# Substitutions in a minibinder against an Actinomycetes NAD(P)-binding domain-containing protein

Target, an NAD(P)-binding domain-containing protein from Actinomycetes: MSTQNARNAQNVMILGGHGKVALLASPKLVEAGHTVTSVVRNPDHVADVEATGAKAVVQDIEQLDVAGFEKLFADQDVIIWSAGVGGGDDERTLRVDRDAAIRSIDGAGTKRFVMVSYFNSRADHGVPEDHSMFTYCEAKAAADDHLRASSTKWTIVGPSALTMDEPTAKIETRSPKADGTANGDDTLQASQVSRADVAAVIAEVVDRPNLVGHFIEFNTGDTPITEALDAHAENQSA

Starting minibinder: MTPEEREHLKDPKIRAEYERTSALYEREKKKLPPGMKFHVLLVRNKDGDVYLVIFLSKDEADDYDGDDYGVEVVARVGR

A model of the two together, with the target as the first chain:
């Protein structure tokens, strides 16, 4: 009974738990000793989730108000947001990528909250107001900004273009800067990163409270993930 | 164009939306800063409605799992 140690074993919930990155992250989190619950809206995805060692919960998160999220998260230590519907339908994008994300943040209170976003997600994204991507970029920035202002112990993970390449276990990150704008001092450009390496980064971030308050933008690179994240936590580029 | 897309485009509703979206894509990509790109999928829900899903990267579009949202991907614009 008392052999359970005080290591980093946590109850982790993934919103958007059937995404390709989420399906790769779940077994890494389980192997690290966490209890993982993945939320999916399609019951046909339960078997895939369970195959990772995670528990599945079927819930349409668009239907939850803040109190609904509080109830969903009640026994959870860490919330991972890995959901989204993309652009194209402004109302749907705003309902999910902005509003449901914001309600989930509010429902998480002071818990650990890891948001999967994208490299260069910022209010100053540069997309013209009349462009079809404008609402999507605005929605993502609004959710990221809400998270930054929240009481959660947050980290934002901003991978560049995802690939199915074999993992290298090595990344490169933008320098963590105080203002966090796209036009900061670090000129690192978005390139690409394997989904398997993104999953490995997520699993490391869950166990690293020194990354609270960090937006980690990264590509495949030449620095082992653990070293790159250590450097980022110390406000250094890797 | 894939054989699967060619089969979907036999549906007049899908073809009409594909043609409209192709024209929109060509106009909209000219408005972006140099080097910035976007990628467009056409999807169909269970009611038969056809609409767009748009991403900033090719790989996000390639990875889109329409089953999570009750839709089927029927075409890609702007390969």
């Amino acid at each position: 009974m008392s052999t359970q140690n005080a290591r980093n074993a946590q109850n982790v919930m993934i919103l958007g738990g059937h995404g390709k990155v989420a399906l790769l992250a779940s077994p890494k989190l389980v192997e690290a000793g966490h209890t993982v619950t993945s939320v999916v809206r399609n019951p046909d995805h339960v078997a895939d989730v369970e195959a990772t060692g995670a528990k599945a919960v079927v819930q349409d998160i668009e239907q939850l108000d803040v109190a609904g999220f509080e109830k969903l998260f009640a026994d959870q230590d860490v919330i991972i947001w890995s959901a989204g519907v993309g652009g194209g339908d402004d109302e749907r994008t705003l309902r999910v990528d902005r509003d449901a994300a914001i309600r989930s943040i509010d429902g998480a209170g002071t818990k650990r909250f890891v948001m999967v976003s994208y490299f260069n997600s910022r209010a100053d994204h540069g997309v013209p107001e009349d462009h079809s991507m404008f609402t999507y970029c605005e929605a993502k920035a609004a959710a990221d900004d809400h998270l930054r202002a929240s009481s959660t112990k947050w980290t934002i993970v901003g991978p560049s273009a995802l690939t199915m390449d074999e993992p290298t276990a090595k990344i490169e990150t933008r320098s963590p800067k105080a203002d966090g704008t796209a036009n900061g001092d670090d000129t690192l450009q978005a390139s690409q990163v394997s989904r398997a390496d993104v999953a490995a980064v997520i699993a490391e971030v869950v166990d690293r409270p020194n990354l609270v308050g960090h937006f980690i933008e990264f590509n495949t690179g030449d620095t082992p993930i653990t070293e790159a994240l250590d450097a980022h936590a110390e406000n250094q580029s890797a | 164009m894939t054989p699967e897309e060619r089969e979907h485009l036999k549906d007049p509703k899908i073809r009409a939306e594909y043609e409209r979206t192709s024209a929109l894509y060509e106009r909209e990509k000219k408005k972006l800063p140099p080097g910035m790109k976007f990628h467009v999928l056409l999807v169909r829900n269970k009611d038969g409605d056809v609409y767009l899903v748009i991403f900033l990267s090719k790989d996000e579009a390639d990875d889109y799992d329409g089953d999570d949202y009750g839709v089927e991907v029927v075409a890609r614009v702007g390969r």

All structures and effects described here were computed by comparing predicted complexes, and none was measured.

## Helix 2 and the loop after helix 3

The first step was L24E, in binder helix 2, where the leucine had no consistent contact with the target. The substitution was predicted to be tolerated, and the starting design remained the template. The glutamate found no lasting partner either, suggesting that this position lay outside the working interface.

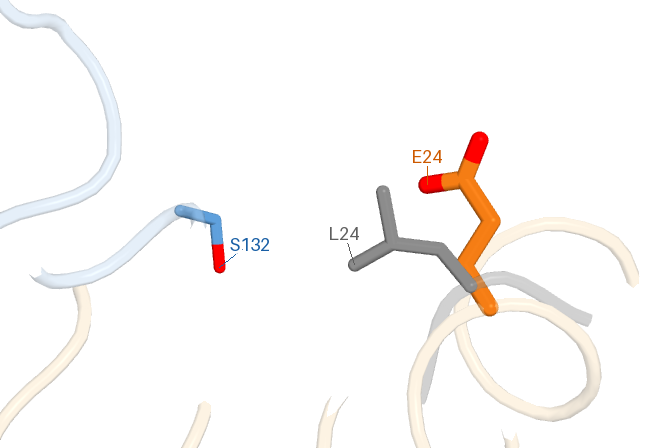
L24E near target S132, with the old side chain in gray, the new one in orange and target residues in blue. In every panel, a dashed line is a polar contact in that particular model; a bond that most other predictions lack is treated as absent in the text.

One turn along, E28F replaced a glutamate that lay against target H131 and hydrogen-bonded to the backbone of target S132, while its own backbone bonded to H131. The calculation disfavored it, and it was dropped. The variant could not be placed reliably on the target, probably because a phenyl ring cannot replace the carboxylate's hydrogen bonding.

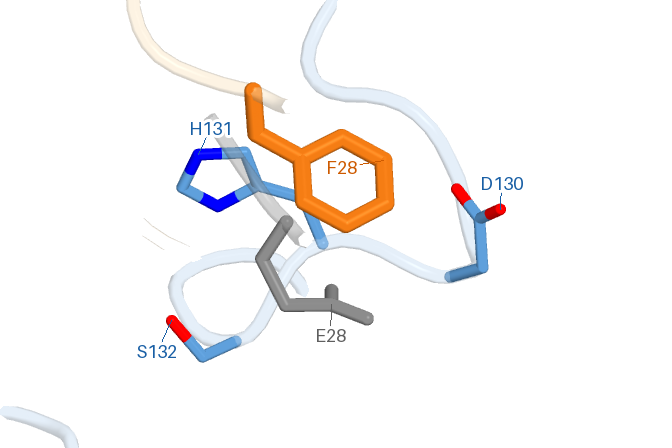
E28F beside target D130, H131 and S132.

D68N changed a loop residue whose backbone hydrogen-bonded to target R41. It was neutral by the score and was not kept. The asparagine preserved that bond and added a hydrogen bond and close contact with target H45, so the negative charge appeared dispensable.

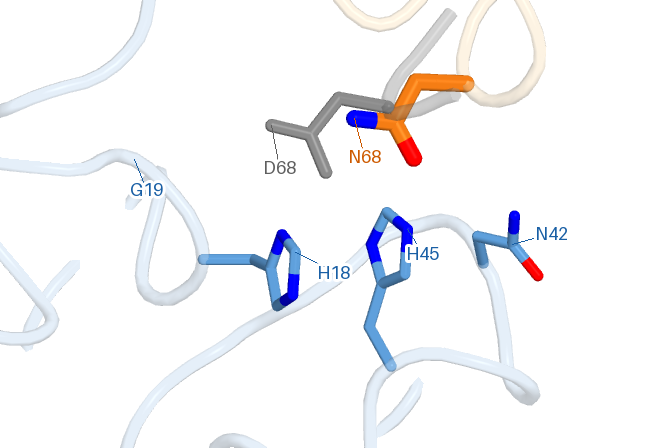
D68N with target H18, G19, N42 and H45.

## Strand 2 and the neighboring loops

In binder strand 2, I54A shortened a side chain that touched target G87, G88 and M133, at a residue paired backbone to backbone with G87. The variant outperformed the template in silico and replaced it. Alanine retained the backbone bond and the M133 contact but gave up the packing against the glycines, while binder E28 settled against target S132. A small side chain may have let the strand sit more comfortably along this glycine-rich loop.

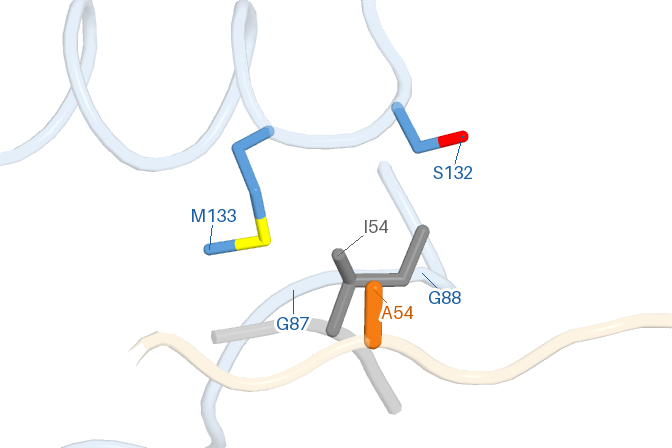
I54A with target G87, G88, S132 and M133.

Next came P33R, in the loop after binder helix 2, where the proline rested on target G126 and V127. It was predicted to be severely damaging and was discarded. No trustworthy binding arrangement emerged. The compact ring probably both shaped the loop and fitted this shallow surface, which a long, charged side chain would do poorly.

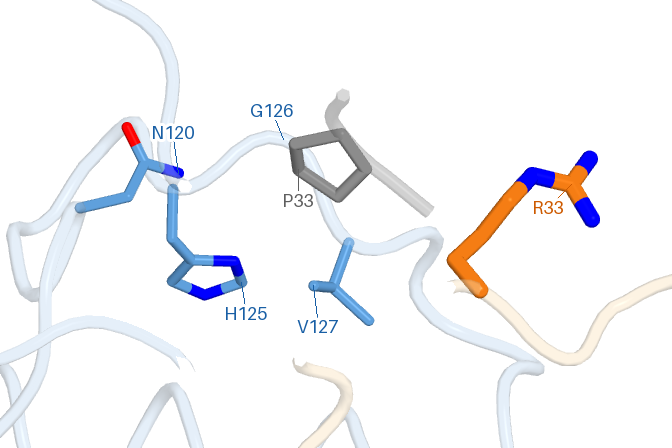
P33R, with the variant laid onto the earlier design's pose, near target N120, H125, G126 and V127.

S57E altered a loop serine that only grazed target R195. The result was far inferior by the score, and the serine stayed. The model gave no dependable pose, although the nearby arginine might have offered a salt bridge. Glutamate may have been too large for the space, but the contacts did not establish a cause.

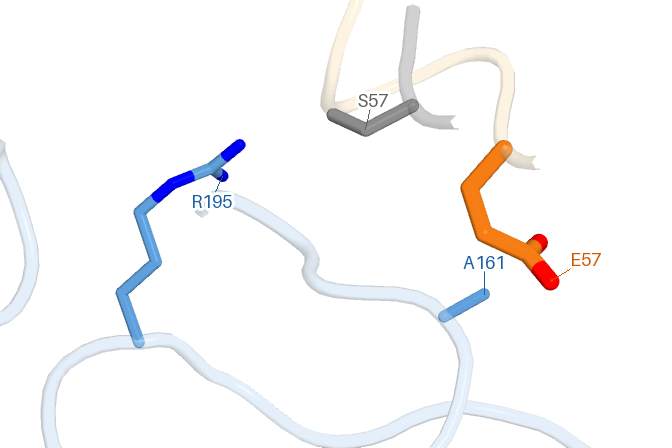
S57E near target A161 and R195.

G35Y put an aromatic ring on a loop glycine in marginal contact with target A190 and S191. It was predicted to destabilize the complex and was set aside. The binder's placement became uncertain, perhaps because the turn needed a backbone shape that glycine adopts easily, or because the ring lacked room.

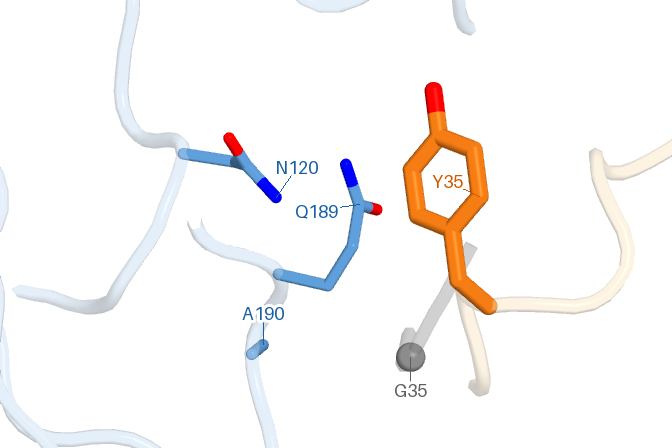
G35Y with target N120, Q189 and A190.

Back in strand 2, F55Y added a hydroxyl to a ring that brushed target M133. The calculation showed no preference, so phenylalanine was retained. The tyrosine lay against target G86 and hydrogen-bonded to the backbone of target V85, a gain possibly offset by the cost of removing water from the hydroxyl.

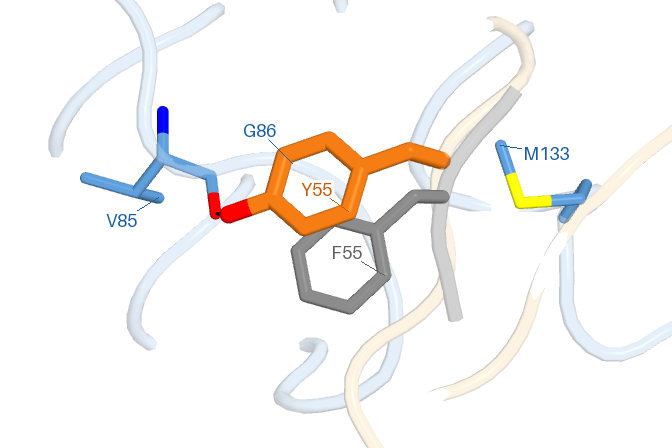
F55Y with target V85, G86 and M133.

On the same strand, L52M replaced a leucine that scarcely reached target G88 and S132. The calculation favored it, and it joined I54A in the template. Methionine made firmer contact with G88; elsewhere, binder D65 gained a hydrogen bond to target H45 and binder Y69 lost touch with target R92. The flexible, unbranched side chain may have followed the target loop more closely.

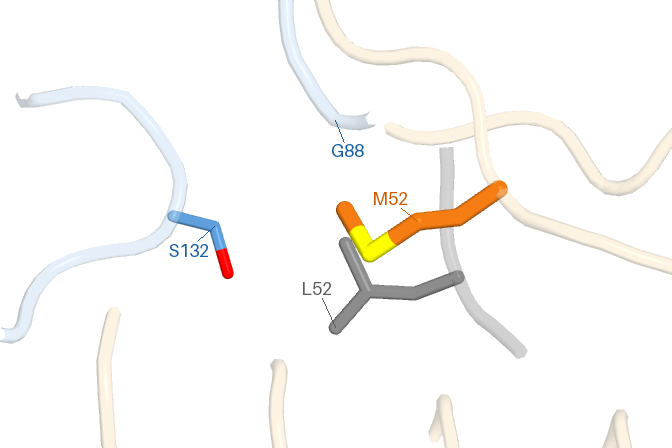
L52M beside target G88 and S132.

## Helix 3 and the loop that follows

E60Y changed a glutamate in binder helix 3 that made only glancing contact with target L162 and R195. It was predicted to be tolerated but was not adopted. The tyrosine merely skimmed target V116, apparently burying little new surface, and the salt bridge from binder K31 to target D130 disappeared.

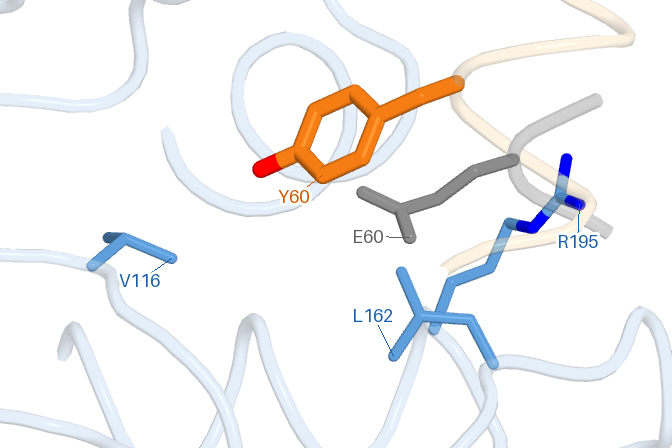
E60Y with target V116, L162 and R195.

E60R reversed the charge of that same lightly engaged glutamate. It performed on a par with the template in silico, and the glutamate again stayed. Arginine only brushed target V116 and L162. With acidic, aromatic and basic residues all comparable, this position seemed to contribute little.

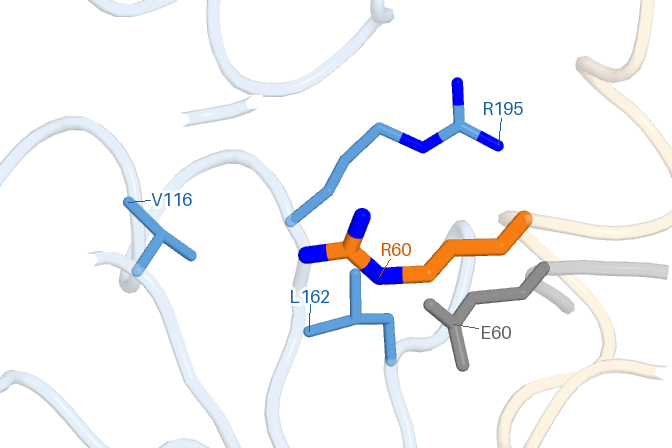
E60R with target V116, L162 and R195.

Y69F removed the hydroxyl from a loop tyrosine that hydrogen-bonded to the backbone of target G84 and leaned on target V85. The change was neutral by the score and went no further. Phenylalanine lost the bond but touched target R41, V85 and R92, so the added packing may have compensated.

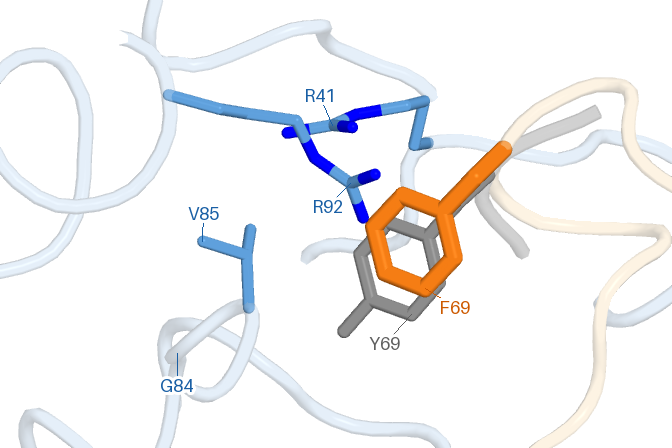
Y69F among target R41, G84, V85 and R92.

## The interface loops and helix 2

L32P replaced a leucine, just after binder helix 2, that nestled against target V127 and H131. The variant underperformed badly in silico and was rejected. Proline kept only a faint contact with H131. It probably removed a useful hydrophobic contact and may also have bent the loop out of shape.

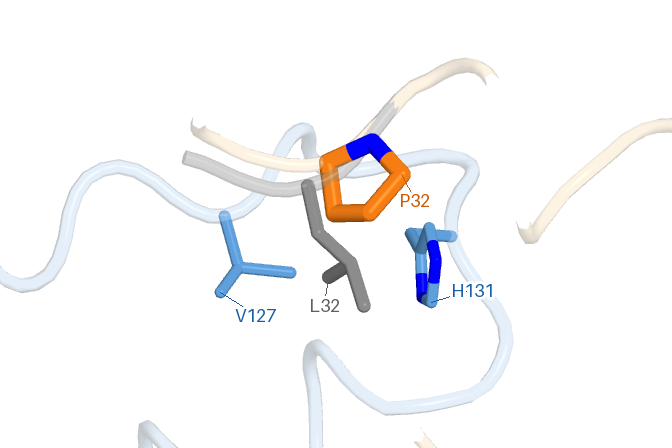
L32P beside target V127 and H131.

With Y69E, the tyrosine that contacted target G84 and V85 became an acid. The calculation neither favored nor disfavored it, leaving the template unchanged. Glutamate still touched V85 and formed a salt bridge with target R41. This arginine-flanked site seemed to accept either a ring or a complementary charge.

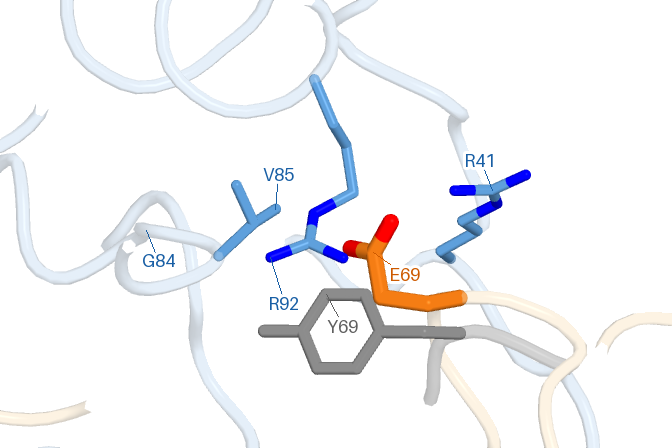
Y69E among target R41, G84, V85 and R92.

P33A exchanged the proline lying on target G126 and V127 for a small side chain. It was inferior by the score and was not carried forward. Alanine held no stable contact, binder M36 left target V127, and binder E28 lost a hydrogen bond to target S132, although binder K31 gained contacts. Since arginine had also fared poorly, the proline's own shape and rigidity probably mattered.

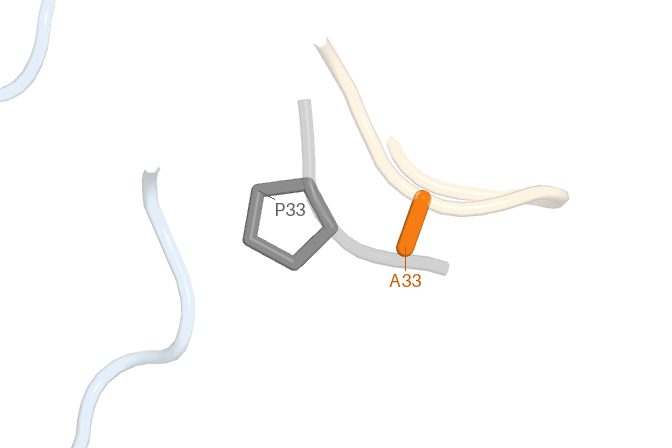
P33A, with the old binder laid onto the new pose and no target residue close enough to be drawn.

L56W enlarged a leucine just after strand 2 that sat among target Y118, M133 and Y136. It was predicted to stabilize the complex and entered the template alongside I54A and L52M. Tryptophan kept those partners and also reached target C137, probably filling the hydrophobic pocket more completely. Around it, binder M36 moved from target V127 to Y118, and binder P34 and E60 met target Q189 and L162, respectively. The contact of binder M52 with target G88 and the salt bridge from binder K31 to target D130 were lost.

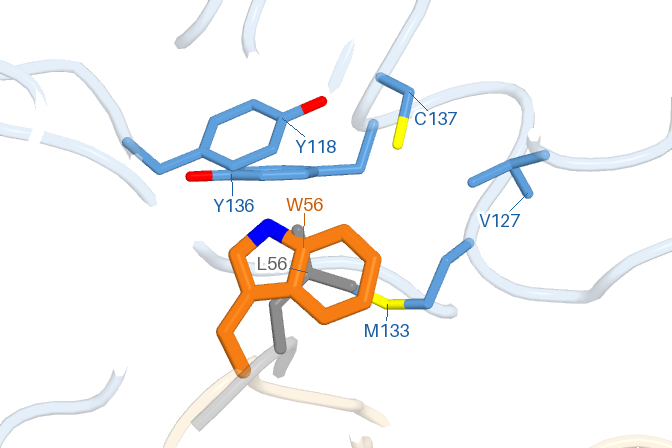
L56W with target Y118, V127, M133, Y136 and C137.

E28K reversed the charge of the helix 2 glutamate, which by then lay against target H131 and S132 and hydrogen-bonded to both the serine's backbone and its side chain. The calculation strongly disfavored it, and the glutamate was kept. As with phenylalanine, the model could not settle on a credible complex. Neither replacement side chain can accept hydrogen bonds as a carboxylate does, which likely explained both results.

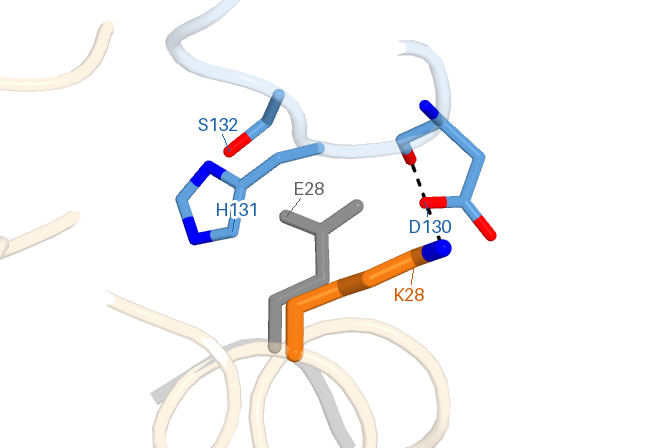
E28K beside target D130, H131 and S132.

## The whole interface

The best design carried L52M/I54A/L56W. It was far superior to the starting design by the score, and its interface was predicted with confidence.

Final sequence: MTPEEREHLKDPKIRAEYERTSALYEREKKKLPPGMKFHVLLVRNKDGDVYMVAFWSKDEADDYDGDDYGVEVVARVGR

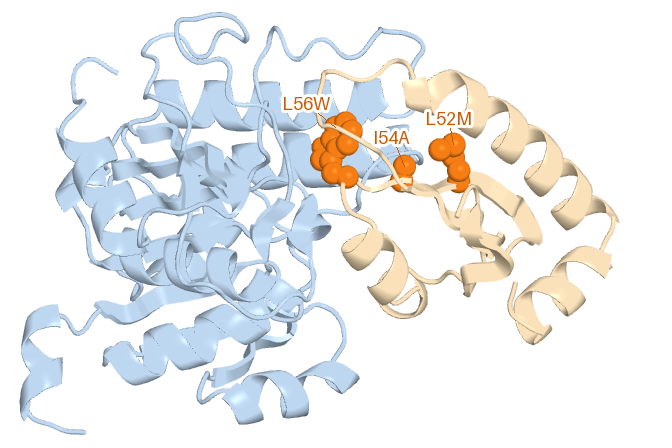
The final complex, with the target in pale blue, the binder in pale orange and side chains that differ from the start as orange spheres.

The predictions favored a binder that gripped the target loop from G126 to M133 with an acid at position 28, hydrogen-bonded to target S132, a leucine at 32 against target V127 and H131, and a proline at 33 over target G126 and V127. Along strand 2, they preferred flexible methionine at 52 and small alanine at 54, whose backbone paired with target G87. Position 56 was best served by a large aromatic side chain in the pocket of target Y118, M133, Y136 and C137.

Binder F38, against target H131 and M133, and binder D59 and D63, both engaging target R195, also belonged to the modelled interface but were never varied. Binder positions 24, 55, 60, 68 and 69 accepted the substitutions tried, and new hydrogen bonds or salt bridges there brought no predicted gain. The calculations argued against aromatic or basic residues at 28, proline at 32, replacing the proline at 33, and putting bulky or charged side chains in place of the binder's small G35 and S57.